Side-chain replacements in a nanobody against a Gemella DUF3168 protein

The target was a DUF3168 domain-containing protein from Gemella: MNNILTTVYEALTDLGIPVAYFNFDKTEEIQAPFIIFRNTKKIVSADSDIYCYKHEFNIELYYHGGDDELAENFRETLYGIKKVVNYEQTPLEGVVLLRATFDLLEEKGETNEQ

The starting binder was a 120-residue nanobody (VHH): QVQLVESGGGLVQAGGSLRLSCAASGSYFYGIYMGWYRQAPGKQREVVATSFLDDGWDYADSVKGRFTISRDNDKNTVDLQMNNLKPEDTADYYCRAHDLNADGTLKSYWGQGTQVTVSS

Predicted complex (target, then binder):
């Protein structure tokens, strides 16, 4: 997990609930609330030069409806990472999905291309 | 309570194509993750392709551009279209799903697998 992924992961774990990158691959069963997050990394370039890397994050909080404090803490945590975050809320019967999407830029030279 | 049934495996020559299908059945299935894993003889099981509820997907580097995952939430199926098959794609292929129950429990399920053999 690179520095950007580590930063996001650590911020999410401060909420005190389980957090997984992509899925809970090694867990057979887990109870809401929990967070699953993922990203894509895109090259931003012109004329064959790399200017930076764009990380597009999808962060999903699954929680029991009525836990407004957790949902607010989740939003505040992400505000600490990025000031503009897109949120979408989807009811899934007894559980609510709060999805956050945003991007972060990684400057050229922060990772070894080798 | 959730059953995953794979189909579509078989023997194919290198450069050929196969389509794997996995159907989920059972009460109150809400699969937030459905995907394909594979295990070659003597190797660890590895993720091949994943399809997320929000129409996101991910692929192992070794199959990018050759394999395509697709999902039908109405039928609770996930398919893997495998093109330009290579002998190193030979493996047992397993469907996996993470189902979210109404009580907030996320539970993972595995299919029994389907064999894919790619002859050179």
């Amino acid at each position: 997990m690179n520095n950007i992924l580590t930063t996001v992961y650590e911020a999410l774990t401060d909420l005190g609930i389980p957090v997984a990158y992509f899925n809970f691959d090694k867990t057979e069963e887990i109870q809401a609330p929990f967070i699953i997050f993922r990203n894509t990394k895109k090259i931003v370039s012109a004329d064959s030069d790399i200017y930076c890397y764009k990380h597009e994050f999808n962060i999903e909080l699954y929680y029991h409806g009525g836990d407004d404090e957790l949902a607010e803490n989740f939003r505040e945590t992400l505000y600490g990472i990025k000031k503009v975050v897109n949120y979408e809320q989807t009811p899934l019967e007894g559980v609510v999905l709060l999805r956050a999407t945003f991007d972060l830029l990684e400057e050229k030279g922060e990772t070894n291309e080798q | 309570q959730v059953q995953l049934v794979e189909s579509g495996g078989g023997l194919v020559q290198a450069g050929g194509s196969l389509r794997l299908s996995c159907a989920a059945s059972g009460s109150y299935f809400y699969g937030i993750y459905m995907g394909w894993y594979r295990q070659a003889p003597g190797k660890q099981r590895e993720v091949v392709a994943t399809s997320f509820l929000d129409d996101g997907w991910d692929y192992a580097d070794s199959v990018k551009g050759r394999f395509t995952i697709s999902r039908d939430n109405d039928k609770n199926t996930v398919d893997l279209q495998m093109n330009n098959l290579k002998p190193e794609d030979t493996a047992d292929y397993y469907c996996r799903a993470h189902d979210l129950n109404a009580d907030g429990t996320l539970k993972s399920y595995w299919g029994q697998g389907t064999q894919v053999t790619v002859s050179s």

The site combined hydrophobic strand residues of the target (F34, Y62, L92), a charged cluster (R38, E60, R99), a loop bearing E93, and the stretch from F22 to A32. All three binding loops of the nanobody (CDR1 to CDR3) took part, with CDR3 pairing along the target's backbone. Numbering is sequential along each chain and follows no antibody scheme. All structures and binding outcomes here were predicted by computer rather than measured. Each candidate was made from the baseline, the best design up to that point.

1. The first candidate was Y30→S + D58→T. In CDR1, Y30 had rested against target L92, and in CDR2, D58 had lain against target F22. Set beside the baseline, the candidate was predicted to bind far more weakly and was dropped. It could not be placed reliably on the target, so no contacts were available to explain the loss.

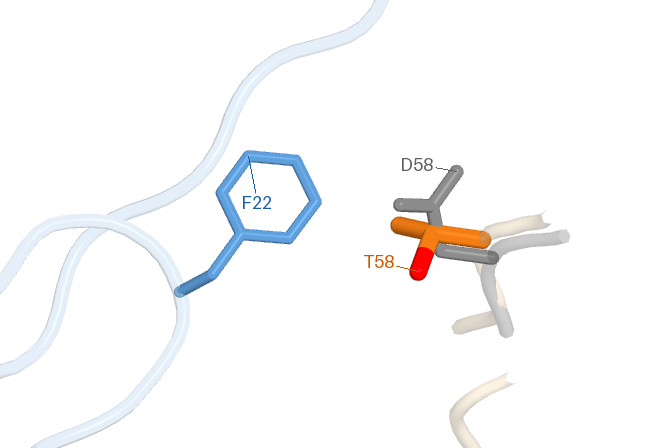
D58→T is shown beside target F22, with the old side chain gray, the new one orange and target residues blue. In every panel, a dashed line is a polar contact in that particular model; only those that persist from model to model count as bonds in the text.

2. L53→H changed a CDR2 residue that had made no consistent contact with the target. This candidate was expected to bind more tightly than the baseline and took its place. The histidine had no consistent partner either, so the contacts did not account for the gain.

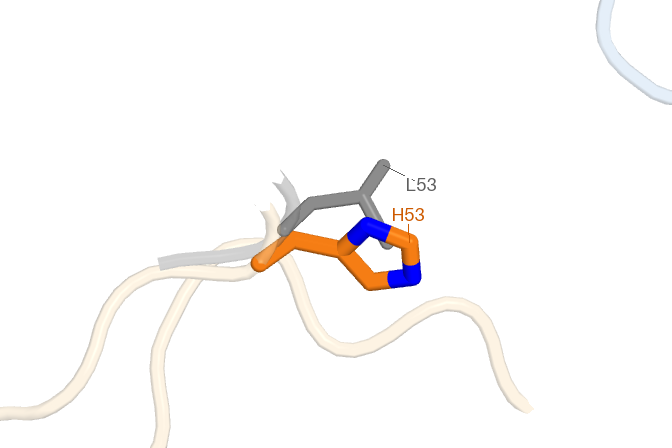
L53→H is shown with no target residue near enough to draw.

3. G104→W + L106→F put two aromatic rings into CDR3. G104 had paired its backbone with target A32, while L106 had done so with target I30 and leaned on I30 and F34. Swapping in the rings left a much weaker predicted binder, which was discarded. No dependable binding geometry emerged. The bulk may have disturbed the backbone pairing, though neither replacement was tested alone.

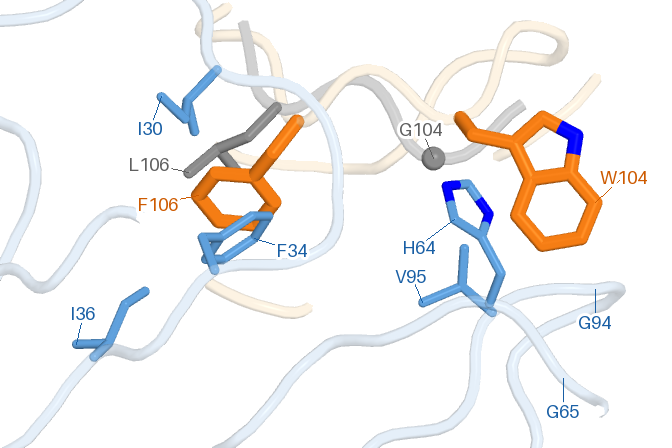
G104→W + L106→F is shown among target residues including I30, F34, H64 and V95.

4. Y30→N + F52→I replaced the CDR1 tyrosine touching target L92 and the CDR2 phenylalanine lying against target F22 and R38. Introducing both kept predicted affinity about the same, and the baseline stood. I52 retained both partners, whereas N30 let go of L92. Binder Y33 and H53 gained hydrogen bonds to target N23 and E60 respectively, while binder D54 lost its links to target R38 and N58. Gains and losses may have cancelled.

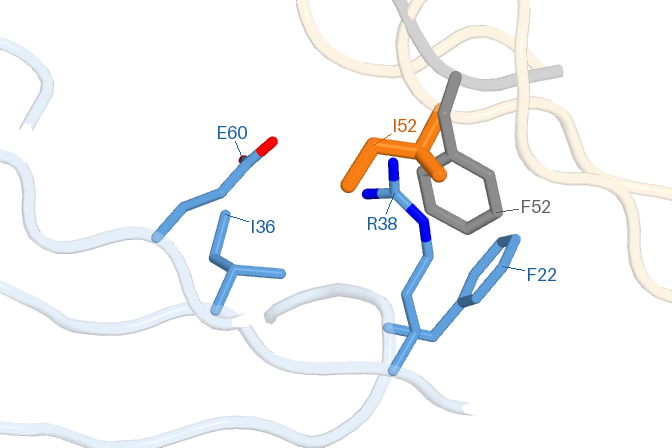
F52→I is shown with target F22, I36, R38 and E60.

5. F52→S + G104→R shrank the CDR2 side chain on target F22 and R38 and enlarged the CDR3 residue paired with target A32. Against the baseline, modelled binding was weaker, and the pair was set aside. S52 hydrogen-bonded to R38 but no longer covered F22. R104 kept the backbone bond and reached target H64, G94 and V95. Those additions perhaps failed to repay the lost hydrophobic contact, which isoleucine had preserved.

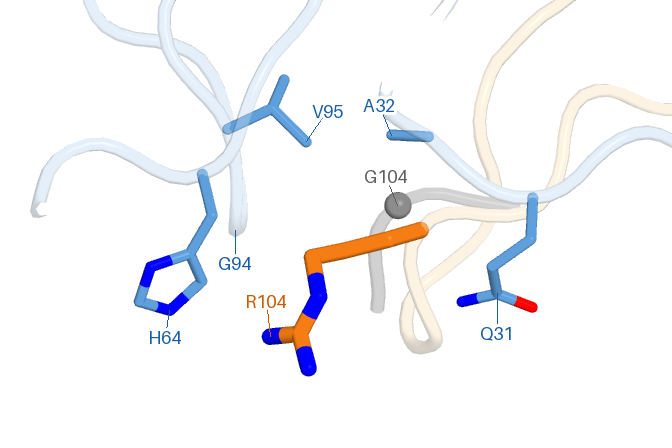
G104→R is shown with target Q31, A32, H64, G94 and V95.

6. Y30→F + A102→R altered the CDR1 ring on target L92 and the CDR3 alanine beside target E93. The candidate was expected to bind more tightly and became the baseline, with H53 carried along. F30 still met L92, R102 added a salt bridge to E93, and binder H53 now hydrogen-bonded to target E60 and Y62. A nonpolar ring suits a leucine and a positive charge suits a glutamate, so either replacement could have helped.

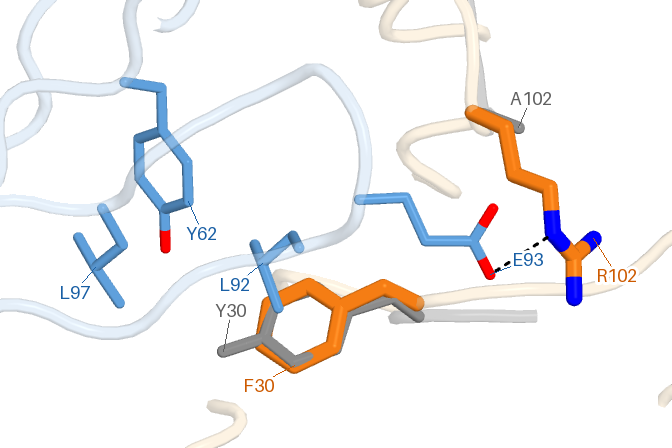
Y30→F + A102→R is shown with target Y62, L92, E93 and L97.

7. I32→Y + D54→Y introduced two tyrosines. I32 in CDR1 had nestled against target F34, I36 and Y62. D54 in CDR2 had formed salt bridges with target R38 and R99 and a hydrogen bond to N58, despite the like charge of E60 nearby. The swap left a far weaker binder in the prediction and was rejected. Y32 kept only I36, while Y54 lay against target L97 and R99 and bonded to R38 through its backbone. Poorer hydrophobic fit and lost charge pairing probably both contributed.

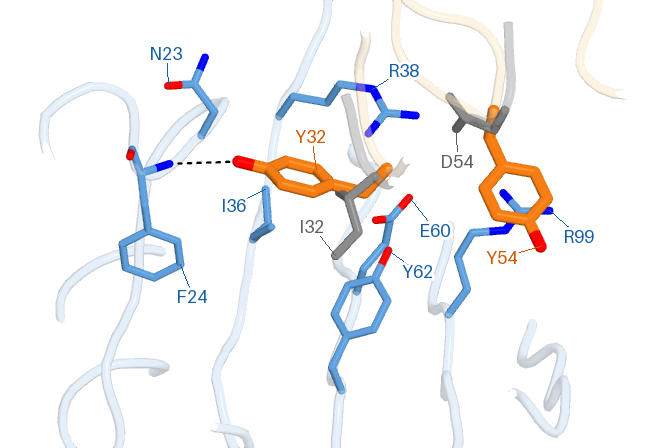
I32→Y + D54→Y is shown among target residues including I36, R38, Y62 and R99.

8. D54→Y + T105→I changed the aspartate bridging the target's two arginines and a CDR3 threonine that had touched target E29 and hydrogen-bonded to Q31. Together they sharply lowered computed affinity, so the baseline remained. Y54 again traded salt bridges for contact with target L97 and R99, and I105 kept only E29. Binder F29 also came away from target L92 and E93. The missing charge was a plausible cause, but this pair could not establish it.

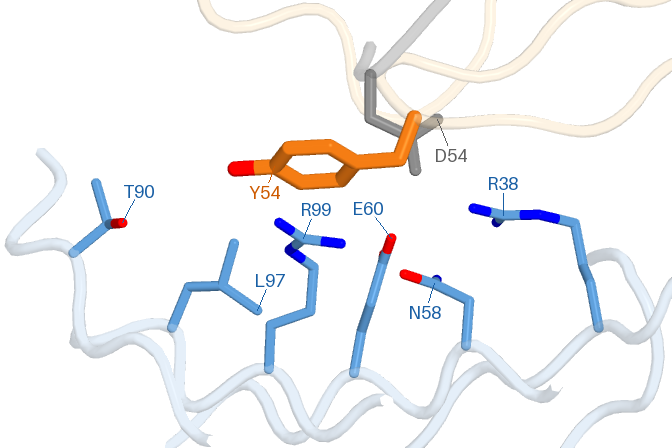
D54→Y is shown among target residues including R38, N58, L97 and R99.

9. I32→Y + G104→D replaced the CDR1 isoleucine on target F34, I36 and Y62 and the CDR3 glycine paired with target A32. Relative to the baseline, predicted binding was much weaker, and neither was kept. The complex was too uncertain to read contacts from. Both positions may have had limited room for these side chains.

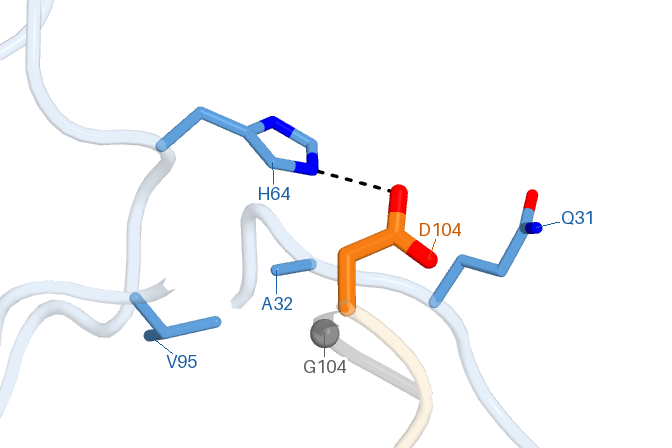
G104→D is shown with target Q31, A32, H64 and V95.

10. D58→E lengthened the acidic CDR2 side chain resting on target F22. The candidate was expected to bind about as well as the baseline, which was retained. E58 still touched F22, suggesting that this contact tolerated an extra methylene group without profiting from it.

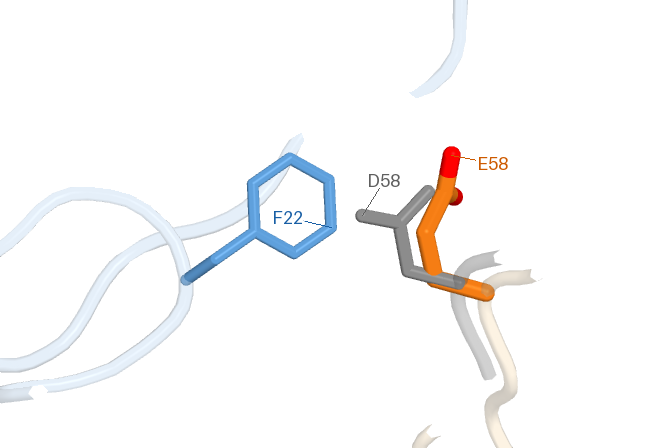
D58→E is shown beside target F22.

11. F29→M + L100→M placed methionines in CDR1 and CDR3. F29 had covered target L92 and E93, and L100 had sat on target F34 and Y62. Swapping them in gave a weaker predicted binder, which was not pursued. M100 kept both partners and added target V95, but M29 only grazed E93, and binder I32 lost target I36. A flexible chain may have been a poor substitute for the broad ring at 29, though M100 could have shared the blame.

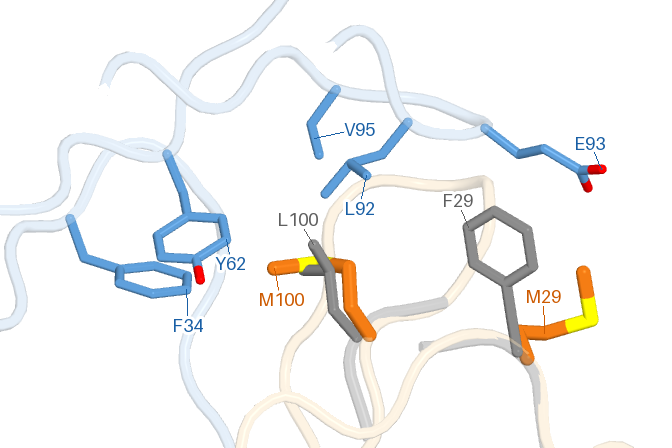
F29→M + L100→M is shown with target F34, Y62, L92, E93 and V95.

12. Y33→F + T105→N altered two hydroxyl-bearing residues. Y33 in CDR1 had touched target N23 and hydrogen-bonded to the backbone of F24, while T105 had engaged target E29 and Q31. Introducing the pair greatly reduced modelled affinity, and the baseline held. F33 kept only N23, and N105 hydrogen-bonded to E29 but left Q31. Farther away, binder F29 lost target L92 and E93, and binder I32 lost target I36, so a wider shift of CDR1 may have been responsible.

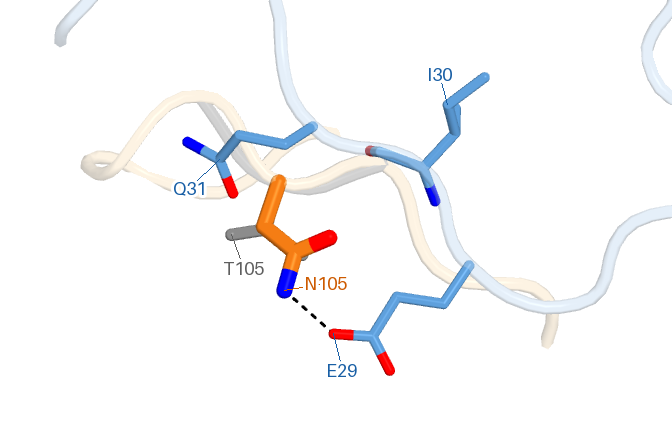
T105→N is shown with target E29, I30 and Q31.

13. Y33→N + L106→T replaced the tyrosine at target N23 and F24 and the CDR3 leucine that had touched target F34 and paired with I30. Compared with the baseline, the candidate was predicted to bind more weakly and was dropped. N33 hydrogen-bonded to target N23 and the F22 backbone, and T106 kept the leucine's partners. However, target D25 lost its hydrogen bond to binder framework residue Y37 and its salt bridge to binder R96, which may have outweighed the new bonds.

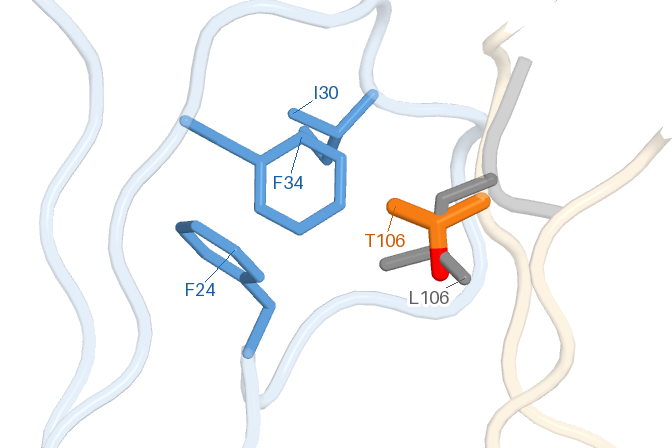
L106→T is shown with target F24, I30 and F34.

14. Y33→A + T105→I removed the ring at target N23 and F24 and made the residue beside target E29 and Q31 nonpolar. This candidate was expected to bind more tightly and became the baseline. A33 had no lasting contact, and I105 lay against E29. Binder R96 gained close contact with target D25, as did binder K107 with E29. The hydrogen bonds of Y33 and T105 thus appeared dispensable. CDR3 may have settled more snugly, though neither replacement could be credited alone.

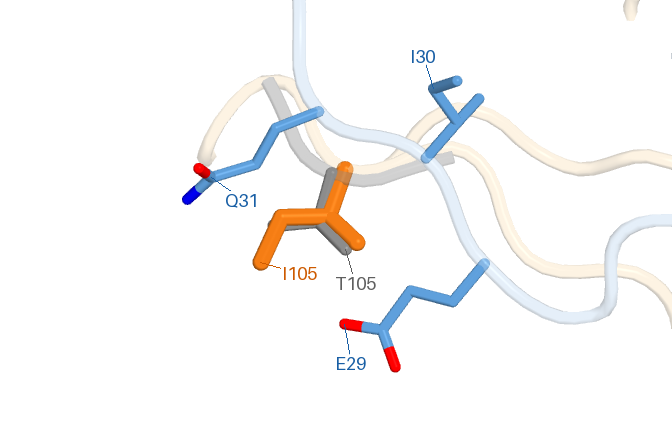
T105→I is shown with target E29, I30 and Q31.

15. D54→Y, now on its own, replaced the aspartate paired with target R38 and R99. The swap left a weaker predicted binder and was not adopted. Y54 touched target L97 and R99 and made a backbone hydrogen bond to R38, but the salt bridges vanished, as did the bonds from binder H53 to target E60 and Y62. The aspartate probably both matched the local charge and helped position its neighbour.

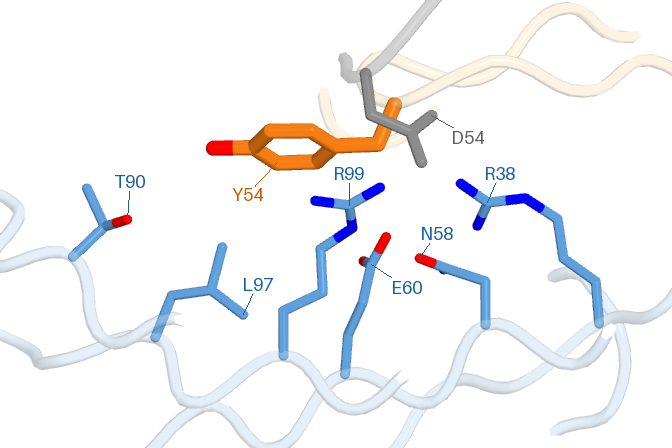
D54→Y is shown among target residues including R38, E60, L97 and R99.

16. I32→Y + I105→F exchanged two isoleucines for aromatics, the first on target F34, I36 and Y62 and the second on target E29. Introducing them cut predicted affinity steeply, leaving the baseline unchanged. No trustworthy arrangement of the complex was found. Every candidate carrying Y32 had fared very poorly, which suggested an oversized ring there, although it was never tested alone.

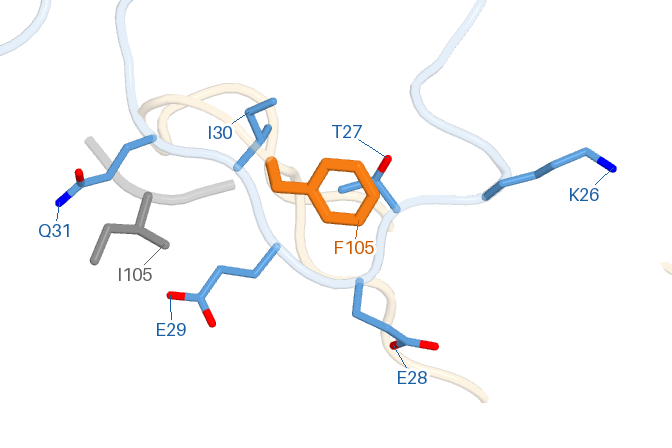
I105→F is shown laid onto the earlier design's pose, beside target K26 through Q31.

17. D54→E + D103→A lengthened the acid bridging target R38 and R99 and trimmed a CDR3 aspartate that had only brushed target H64. Against the baseline, computed binding was weaker, and the pair was rejected. E54 scarcely met either arginine, and A103 made only glancing contact with target Q31 and H64. Side-chain length therefore seemed to matter at 54 alongside charge, though an effect of A103 could not be excluded.

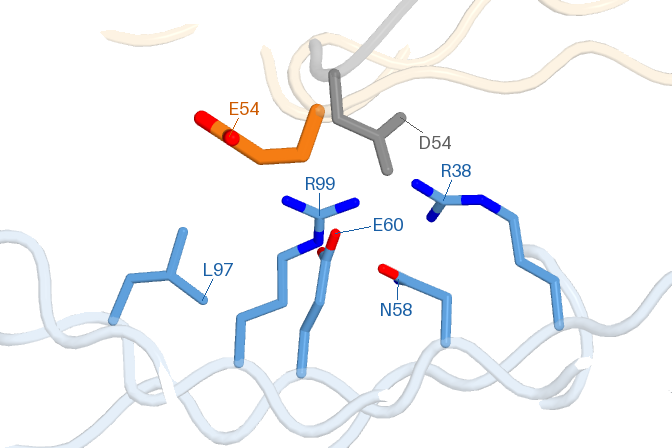
D54→E is shown with target R38, N58, E60, L97 and R99.

The best design overall was candidate 14, which carried Y30→F + Y33→A + L53→H + A102→R + T105→I. It had a confidently modelled interface and was predicted to bind far better than the start.

Its sequence was: QVQLVESGGGLVQAGGSLRLSCAASGSYFFGIAMGWYRQAPGKQREVVATSFHDDGWDYADSVKGRFTISRDNDKNTVDLQMNNLKPEDTADYYCRAHDLNRDGILKSYWGQGTQVTVSS

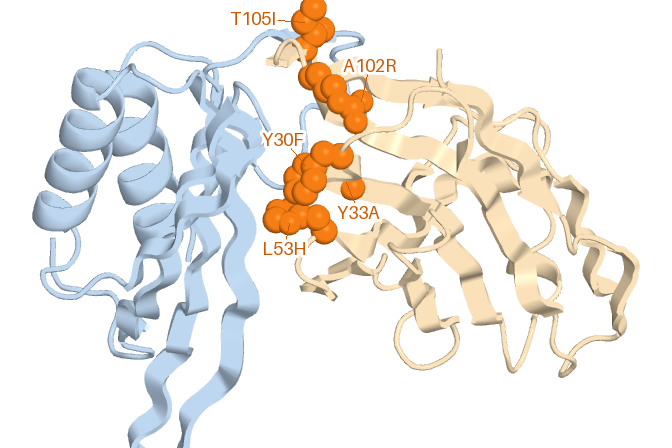
The whole final complex is shown with the target pale blue, the binder pale orange and the side chains that differ from the start as orange spheres.

Against this target, the predictions favored hydrophobic cover for the strands: phenylalanines at binder 29 and 30 over target L92, and aliphatic side chains at binder 32, 100 and 106 around target F34 and its neighbours. Binder 52 appeared to need a hydrophobic group on target F22, either phenylalanine or isoleucine. CDR3 positions 104, 106 and 108 supplied backbone bonds to target A32, I30 and E28. Alanine at binder 33 was favored together with isoleucine at 105.

Around that core, the predictions favored well-placed polar partners: binder D54 for target R38 and R99, binder R102 for target E93, binder R96 and Y37 for target D25, and binder H53 beside target E60 and Y62. They argued most directly against tyrosine at binder 54. On the evidence of paired replacements, they also discouraged glutamate there, tyrosine at 32, giving up glycine at 104, and changes that pulled binder F29 off the target or loosened the hold on target D25.